The target is a bacterial adenylosuccinate synthetase.

Target sequence: MWFYAVVARYSAMIGGIDRWALMKMDVLDGFETIKVCVAYECDGERIDSVPASISKFARCKPVYEEFKGWNCSTREATSFEELPVQAQKYVRWIEELTRVPVSILSVGPNRTHTIVLDV

Starting nanobody, numbered sequentially along the chain: DVQLVESGGGSVQAGGSLRLSCAASGKTYLIFAMGWFRQAPGKEREGVAAGDYVHGNTYYADSVKGRFTVSLDNAENTVYLQMNSLKPEDTALYYCAASTRIIHGPLDPREYNYWGQGTQVTVSS

The predicted pose of the binder on its target:
């Protein structure tokens, strides 16, 4: 499942979210190209927000931006610095797209796969 | 908080080759793009070649296409510029630049927020 930056940005604004937890980052390890939804195309028009109208939103299609994957395992990383450099850039790219810092990463199902980003 | 150090400049006869290197240090995970820019005396700084880490794409000014190759080494945090078939018109001070923001014009110097000191390239006829 691809990250939806346009929805995340909207939710942070409405809900007062000031930090993200990115879960299951290891699901991305095998993709040559990772996609992120950055906008919607609705009725031939690109919009950078989630429309309030349910009927309009039902006609929208996601617009994806592509990100070059890292093609290696992240599950052995216990800190941010141990991630592949491209995975580190992905986290910062999500922060840039959403304007909200990431404070927690998950690279697997177990508690030992949780990486805390302090600051 | 990124520092850039260029190397590889020098003097060469027309038709020759040079390879420029730029090593990034500091918070290099913030870098989304790196590129090469050049400035000849009395002229404005212009984009030469650039690469992005987001898509993995490379970009070239028309004047250098087919002669110059930019390459990015993510593991070494280094960008290279291989310059072949050099012409006297390529004589300039060459700058390495990096952007920590998402960019839309990869050869536009206004989109880059970190810069090296520059390395001189001189091509004799």
């Amino acid at each position: 499942m691809w990250f939806y930056a346009v929805v995340a940005r909207y939710s942070a604004m409405i809900g007062g979210i000031d930090r993200w937890a990115l879960m299951k980052m290891d699901v991305l390890d095998g993709f040559e190209t990772i996609k992120v939804c950055v906008a919607y195309e609705c009725d031939g028009e690109r919009i950078d927000s989630v429309p309030a109208s349910i009927s309009k939103f039902a006609r929208c299609k996601p617009v994806y931006e592509e990100f070059k994957g890292w093609n290696c395992s992240t599950r052995e990383a216990t800190s941010f610095e141990e991630l592949p450099v491209q995975a580190q850039k992905y986290v910062r790219w999500i922060e840039e797209l959403t304007r909200v810092p990431v404070s927690i990463l998950s690279v697997g199902p177990n508690r030992t796969h949780t990486i805390v980003l302090d600051v | 908080d990124v520092q850039l150090v260029e190397s590889g400049g020098g003097s060469v006869q027309a038709g020759g080759s040079l390879r420029l290197s730029c090593a990034a240090s500091g918070k290099t995970y913030l870098i989304f793009a790196m590129g090469w820019f050049r400035q000849a005396p009395g002229k404005e700084r212009e984009g030469v070649a650039a690469g992005d880490y987001v898509h993995g794409n490379t970009y070239y000014a028309d004047s250098v296409k087919g002669r110059f190759t930019v390459s990015l080494d993510n593991a070494e945090n280094t960008v290279y510029l291989q310059m072949n078939s050099l012409k006297p018109e390529d004589t300039a001070l060459y700058y390495c630049a990096a952007s920590t923001r998402i960019i839309h014009g990869p050869l536009d110097p206004r989109e880059y927020n970190y810069w090296g000191q520059g390395t001189q390239v001189t091509v004799s006829s």

All structures and outcomes described here were computed, not measured.

## Variant 1: CDR1

T28->Q + F32->L ranked worse than the starting design, which remained the reference. Q28 kept the backbone hydrogen bond to target K89. F32 had rested against target R92, W93 and E96, whereas leucine only grazed K89 and R92, and binder Y29 also lost its packing with R92. Losing the broad aromatic ring was the likelier cause, though neither mutation was tested alone.

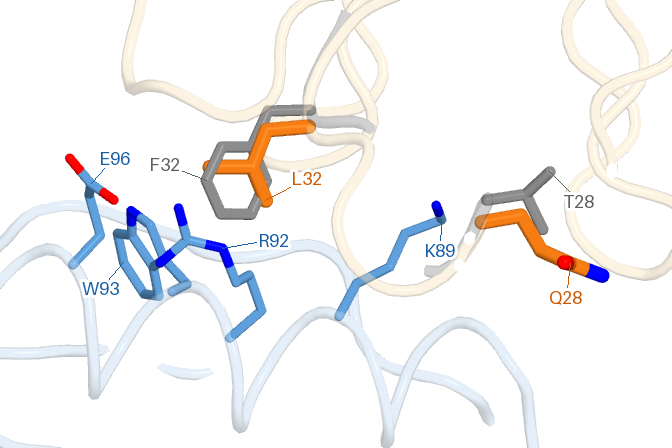
T28->Q and F32->L near target K89, R92, W93 and E96, with old side chains gray, new ones orange and target residues blue. In every panel, a dashed line is a polar contact in that particular model; the discussion ignores those that don't recur across predictions.

## Variant 2: CDR1 aromatics

With Y29->F + F32->Y, predicted affinity fell sharply. Binder Y29 had lain against target F80, Q88 and R92, with F32 on the same helix as R92. Merely removing one hydroxyl and adding another left no reliable binding mode, and the contacts did not explain why.

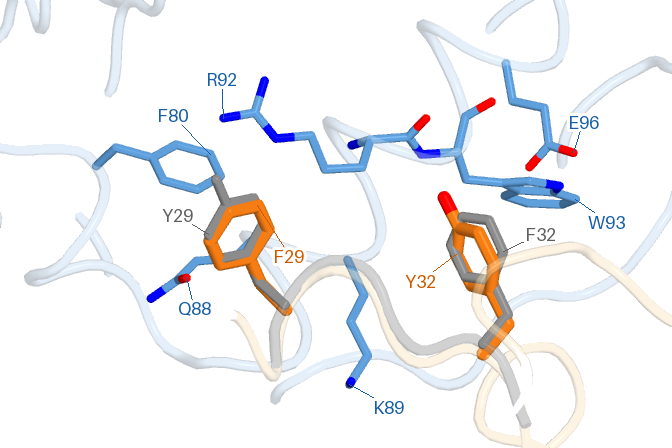
Y29->F and F32->Y with target F80, Q88, K89, R92, W93 and E96.

## Variant 3: CDR1 and CDR2

L30->I + G56->N lowered predicted affinity. Leucine had packed against target R92, which isoleucine hardly reached, and N56 made no lasting contact where glycine had brushed target K68. Binder Y29 also lost R92, and binder H55 its hydrogen bond to the target's E66 backbone, suggesting that both loops had shifted.

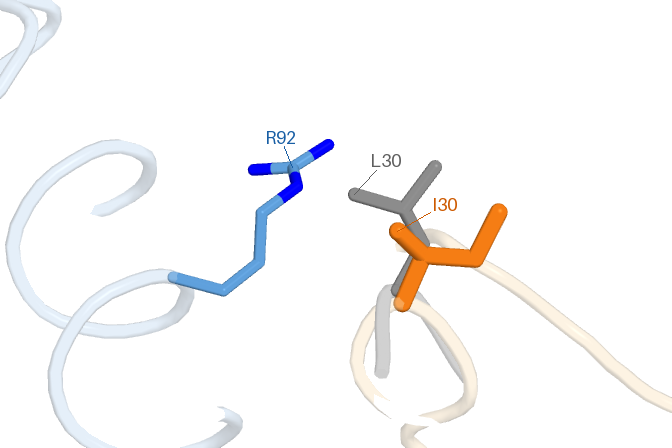
L30->I beside target R92.

## Variant 4: positions 29 and 53

Y29->R + Y53->H ranked far worse, and the nanobody could not be placed with confidence. Binder Y53 had leaned on target K89 and made a backbone hydrogen bond to Q86. Histidine offered a smaller ring there, while arginine at 29 would have brought positive charge close to target R92.

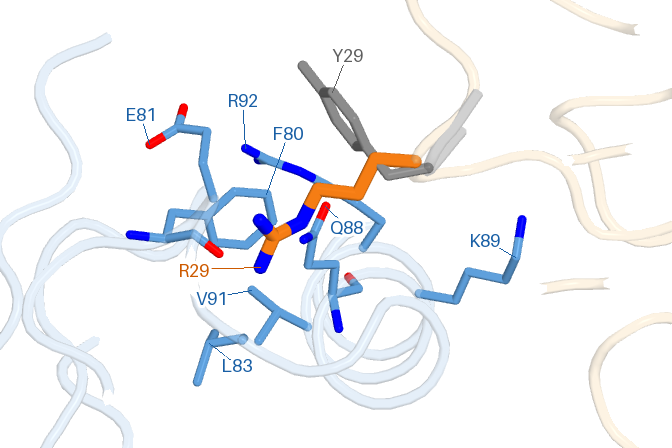
Y29->R laid onto the reference pose, with target F80, Q88, K89, R92 and their neighbors.

## Variant 5: positions 29 and 53

Y29->H + Y53->K was predicted to destabilize the complex severely. Both tyrosines' contacts gave way to an uncertain pose. Lysine beside target K89 may have been repelled, but its effect could not be separated from that of the histidine.

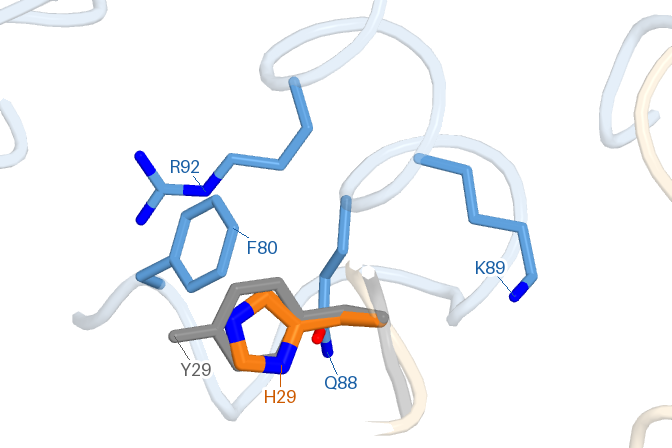
Y29->H overlaid on the reference pose, with target F80, Q88, K89 and R92.

## Variant 6: CDR1 and CDR3

Predicted affinity was much lower for Y29->L + I102->T. L29 held no consistent contact in place of the tyrosine's packing. Binder I102 had sat against target W93, E96 and L97, whereas threonine only hydrogen-bonded to E96. That bond apparently could not repay the packing lost at both sites.

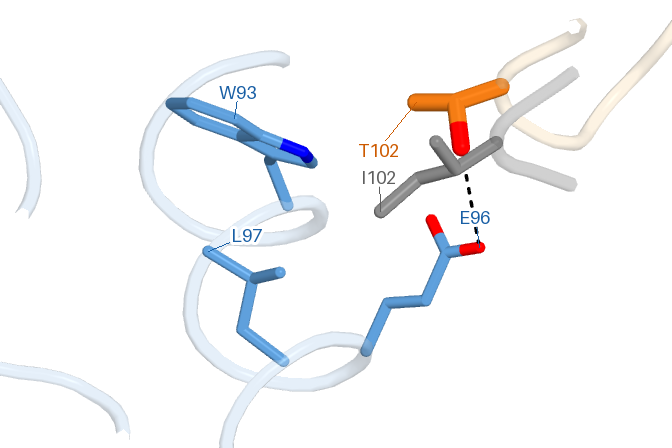
I102->T with target W93, E96 and L97.

## Variant 7: positions 32 and 55

F32->L + H55->Y was predicted to be very harmful, and no dependable pose emerged. Binder H55 had hydrogen-bonded to target E65 and the backbone of E66, while packing against E66. The longer tyrosine may not have fitted this strand, and F32->L had already accompanied lost packing in variant 1.

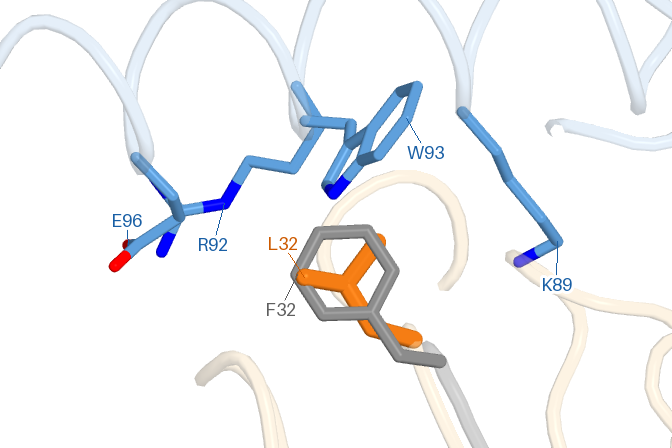
F32->L with target K89, R92, W93 and E96.

## Variant 8: CDR2

Y53->L + V54->W ranked far below the reference, with no settled binding mode. Binder V54 had nestled against target F67 and W93, its backbone hydrogen-bonded to that of K68. Tryptophan was plausibly too bulky for such a close approach, and leucine removed the ring lying against target K89.

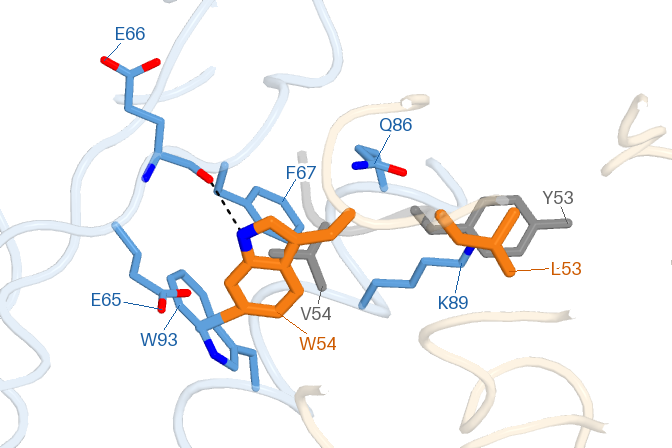
Y53->L and V54->W with target E65, E66, F67, Q86, K89 and W93.

## Variant 9: positions 30 and 53

L30->I + Y53->R greatly decreased predicted affinity and left the pose unresolved. Variant 3 had still docked with I30, so suspicion fell on the arginine. Like lysine, it would have replaced a ring with a positive charge next to target K89.

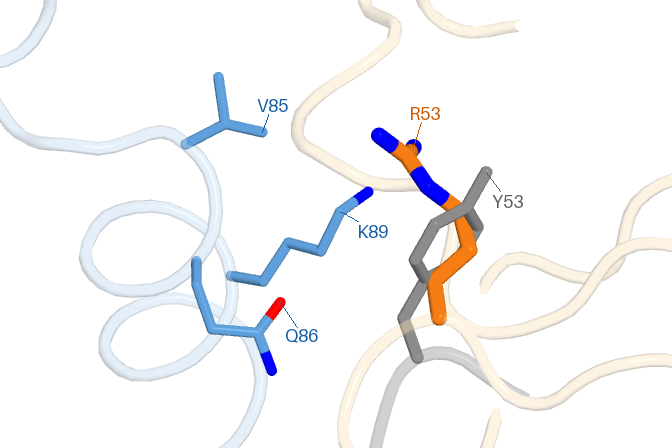
Y53->R laid onto the reference pose, with target V85, Q86 and K89.

## Variant 10: positions 29 and 53

Y29->S + Y53->F ranked better and became the reference. S29 still contacted target F80 and Q88, and now hydrogen-bonded to R92, whose guanidinium group is a natural donor to a hydroxyl. F53 preserved the backbone bond to target Q86 and the packing against K89, so the tyrosine hydroxyl seemed dispensable. The new hydrogen bond was a plausible source of the gain, although the mutations were not separated.

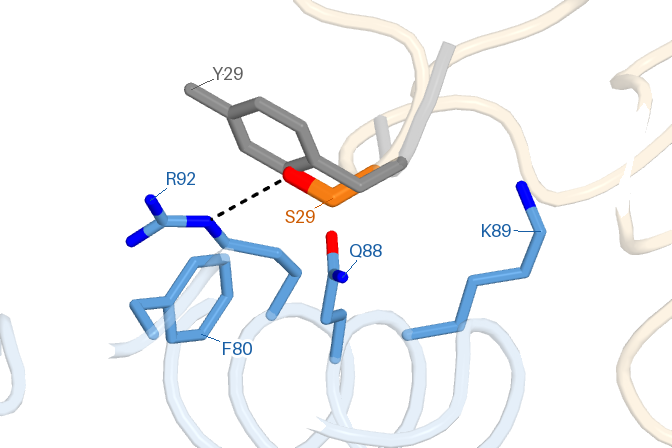
Y29->S with target F80, Q88, K89 and R92.

## Variant 11: positions 32 and 102

For F32->Y + I102->L, predicted affinity dropped steeply from the new reference. Both original residues had packed against target W93 and E96, and these conservative replacements yielded no trustworthy pose. F32->Y had also appeared in variant 2, hinting that this site tolerated an extra hydroxyl poorly.

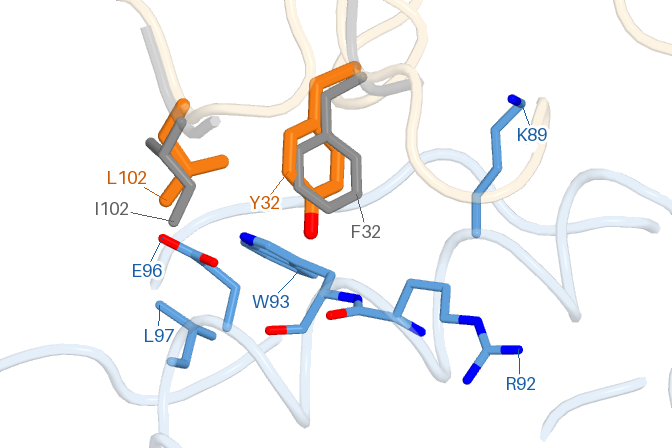
F32->Y and I102->L with target K89, R92, W93, E96 and L97.

## Variant 12: positions 29 and 54

S29->Y + V54->Y was predicted to be strongly destabilizing, and the placement became uncertain. The reversion removed the serine that bonded to target R92, but the starting design had accommodated Y29. Crowding at 54 against target F67 and W93 was therefore the likelier problem, consistent with variant 8.

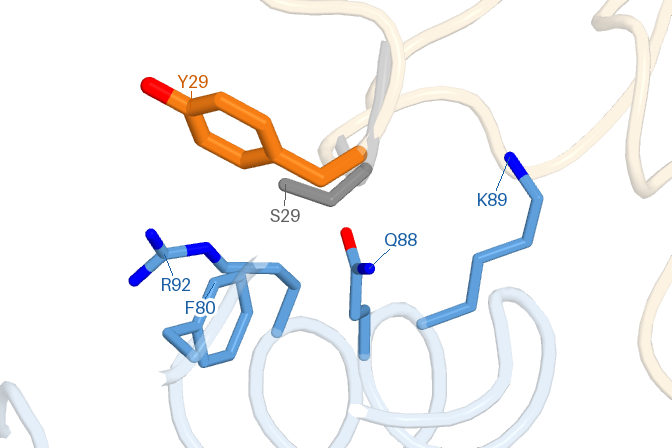
S29->Y overlaid on the reference pose, with target F80, Q88, K89 and R92.

## Variant 13: CDR2 and CDR3

H55->Y + T100->K ranked much worse, without a credible pose. Binder T100 had only skimmed target E96, and no salt bridge from lysine could be established. As in variant 7, replacing the histidine that engaged target E65 and E66 may have been the costly step.

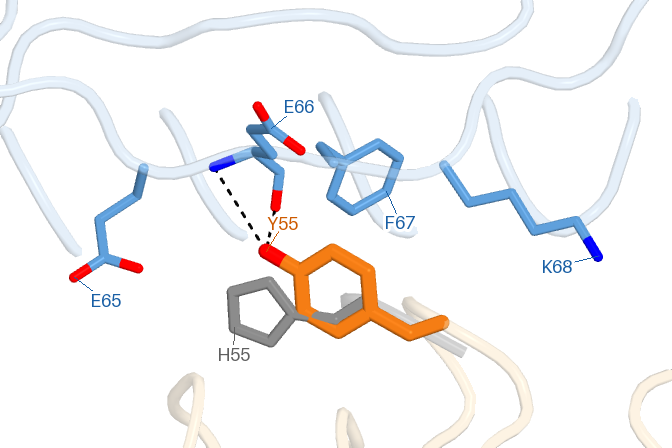
H55->Y with target E65, E66, F67 and K68.

## Variant 14: positions 31 and 100

I31->L + T100->I left predicted affinity far lower. The nanobody docked differently: the backbone hydrogen bond from binder position 31 to target K89 dwindled to a glancing contact, and position 100 brushed target R92 instead of E96. Which mutation moved it was unclear.

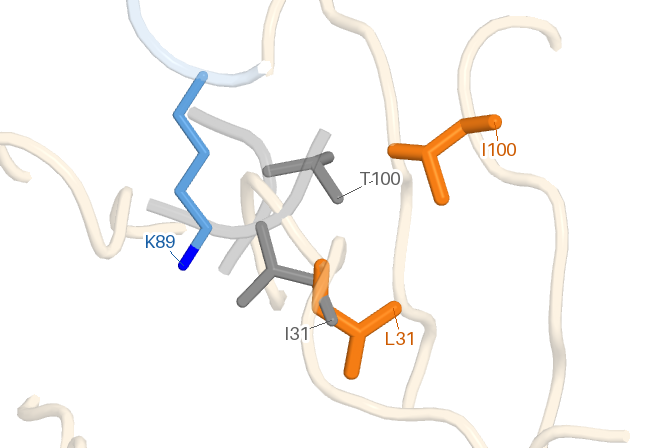
I31->L and T100->I with target K89.

## Variant 15: positions 30 and 102

L30->Y + I102->K increased predicted affinity and was carried forward. Y30 kept leucine's packing against target R92 and added a hydrogen bond to it. K102 gave up contact with target L97 but stayed against W93, made a backbone hydrogen bond to E96 and formed a salt bridge with E65. Lysine's long hydrocarbon stem and charged tip seemed to suit an aromatic surface bordered by acids. Binder H55 lost its own bond to E65, yet the pair came out ahead, with neither mutation isolated.

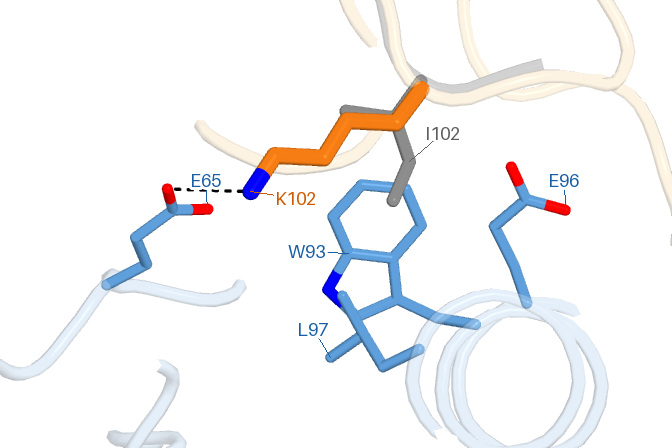
I102->K with target E65, W93, E96 and L97.

## The resulting design

The best design was variant 15, carrying Y29->S + L30->Y + Y53->F + I102->K. It ranked far above the start, with a confidently predicted interface.

Final sequence: DVQLVESGGGSVQAGGSLRLSCAASGKTSYIFAMGWFRQAPGKEREGVAAGDFVHGNTYYADSVKGRFTVSLDNAENTVYLQMNSLKPEDTALYYCAASTRKIHGPLDPREYNYWGQGTQVTVSS

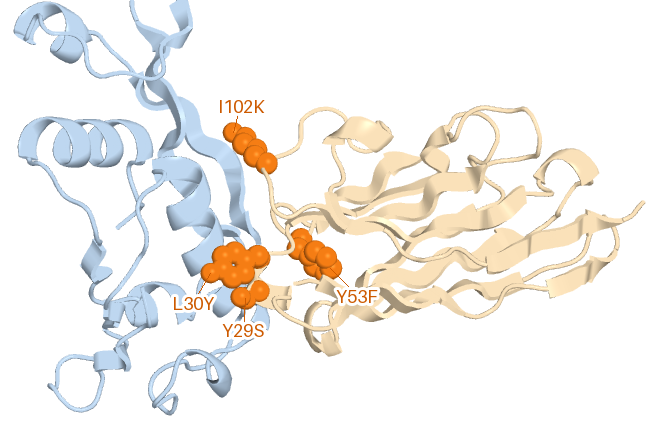
The whole final complex, with the target pale blue, the binder pale orange and side chains that differ from the start as orange spheres.

## What the target wants

Along the target's helical face, the predictions favored neutral hydrogen-bonding partners for R92, namely serine at binder position 29 and tyrosine at 30. They also favored phenylalanine at 32, against target R92, W93 and E96, and at 53, against K89. The binder's backbone at 28 and 31 and its framework N77 bonded to target K89, while N74 bonded to Q86.

Toward the target's E65–K68 strand, the predictions favored a compact valine at binder position 54, histidine at 55, and a lysine at 102 able to lie along target W93 and reach E65.

Because every mutation came in a pair, the warnings are tentative. The predictions disfavored variants with positive charge at binder positions 29 or 53, large rings at 54, tyrosine at 55, or leucine or tyrosine at 32. Even the leucine–isoleucine exchanges at 30, 31 and 102 appeared only in variants that ranked worse.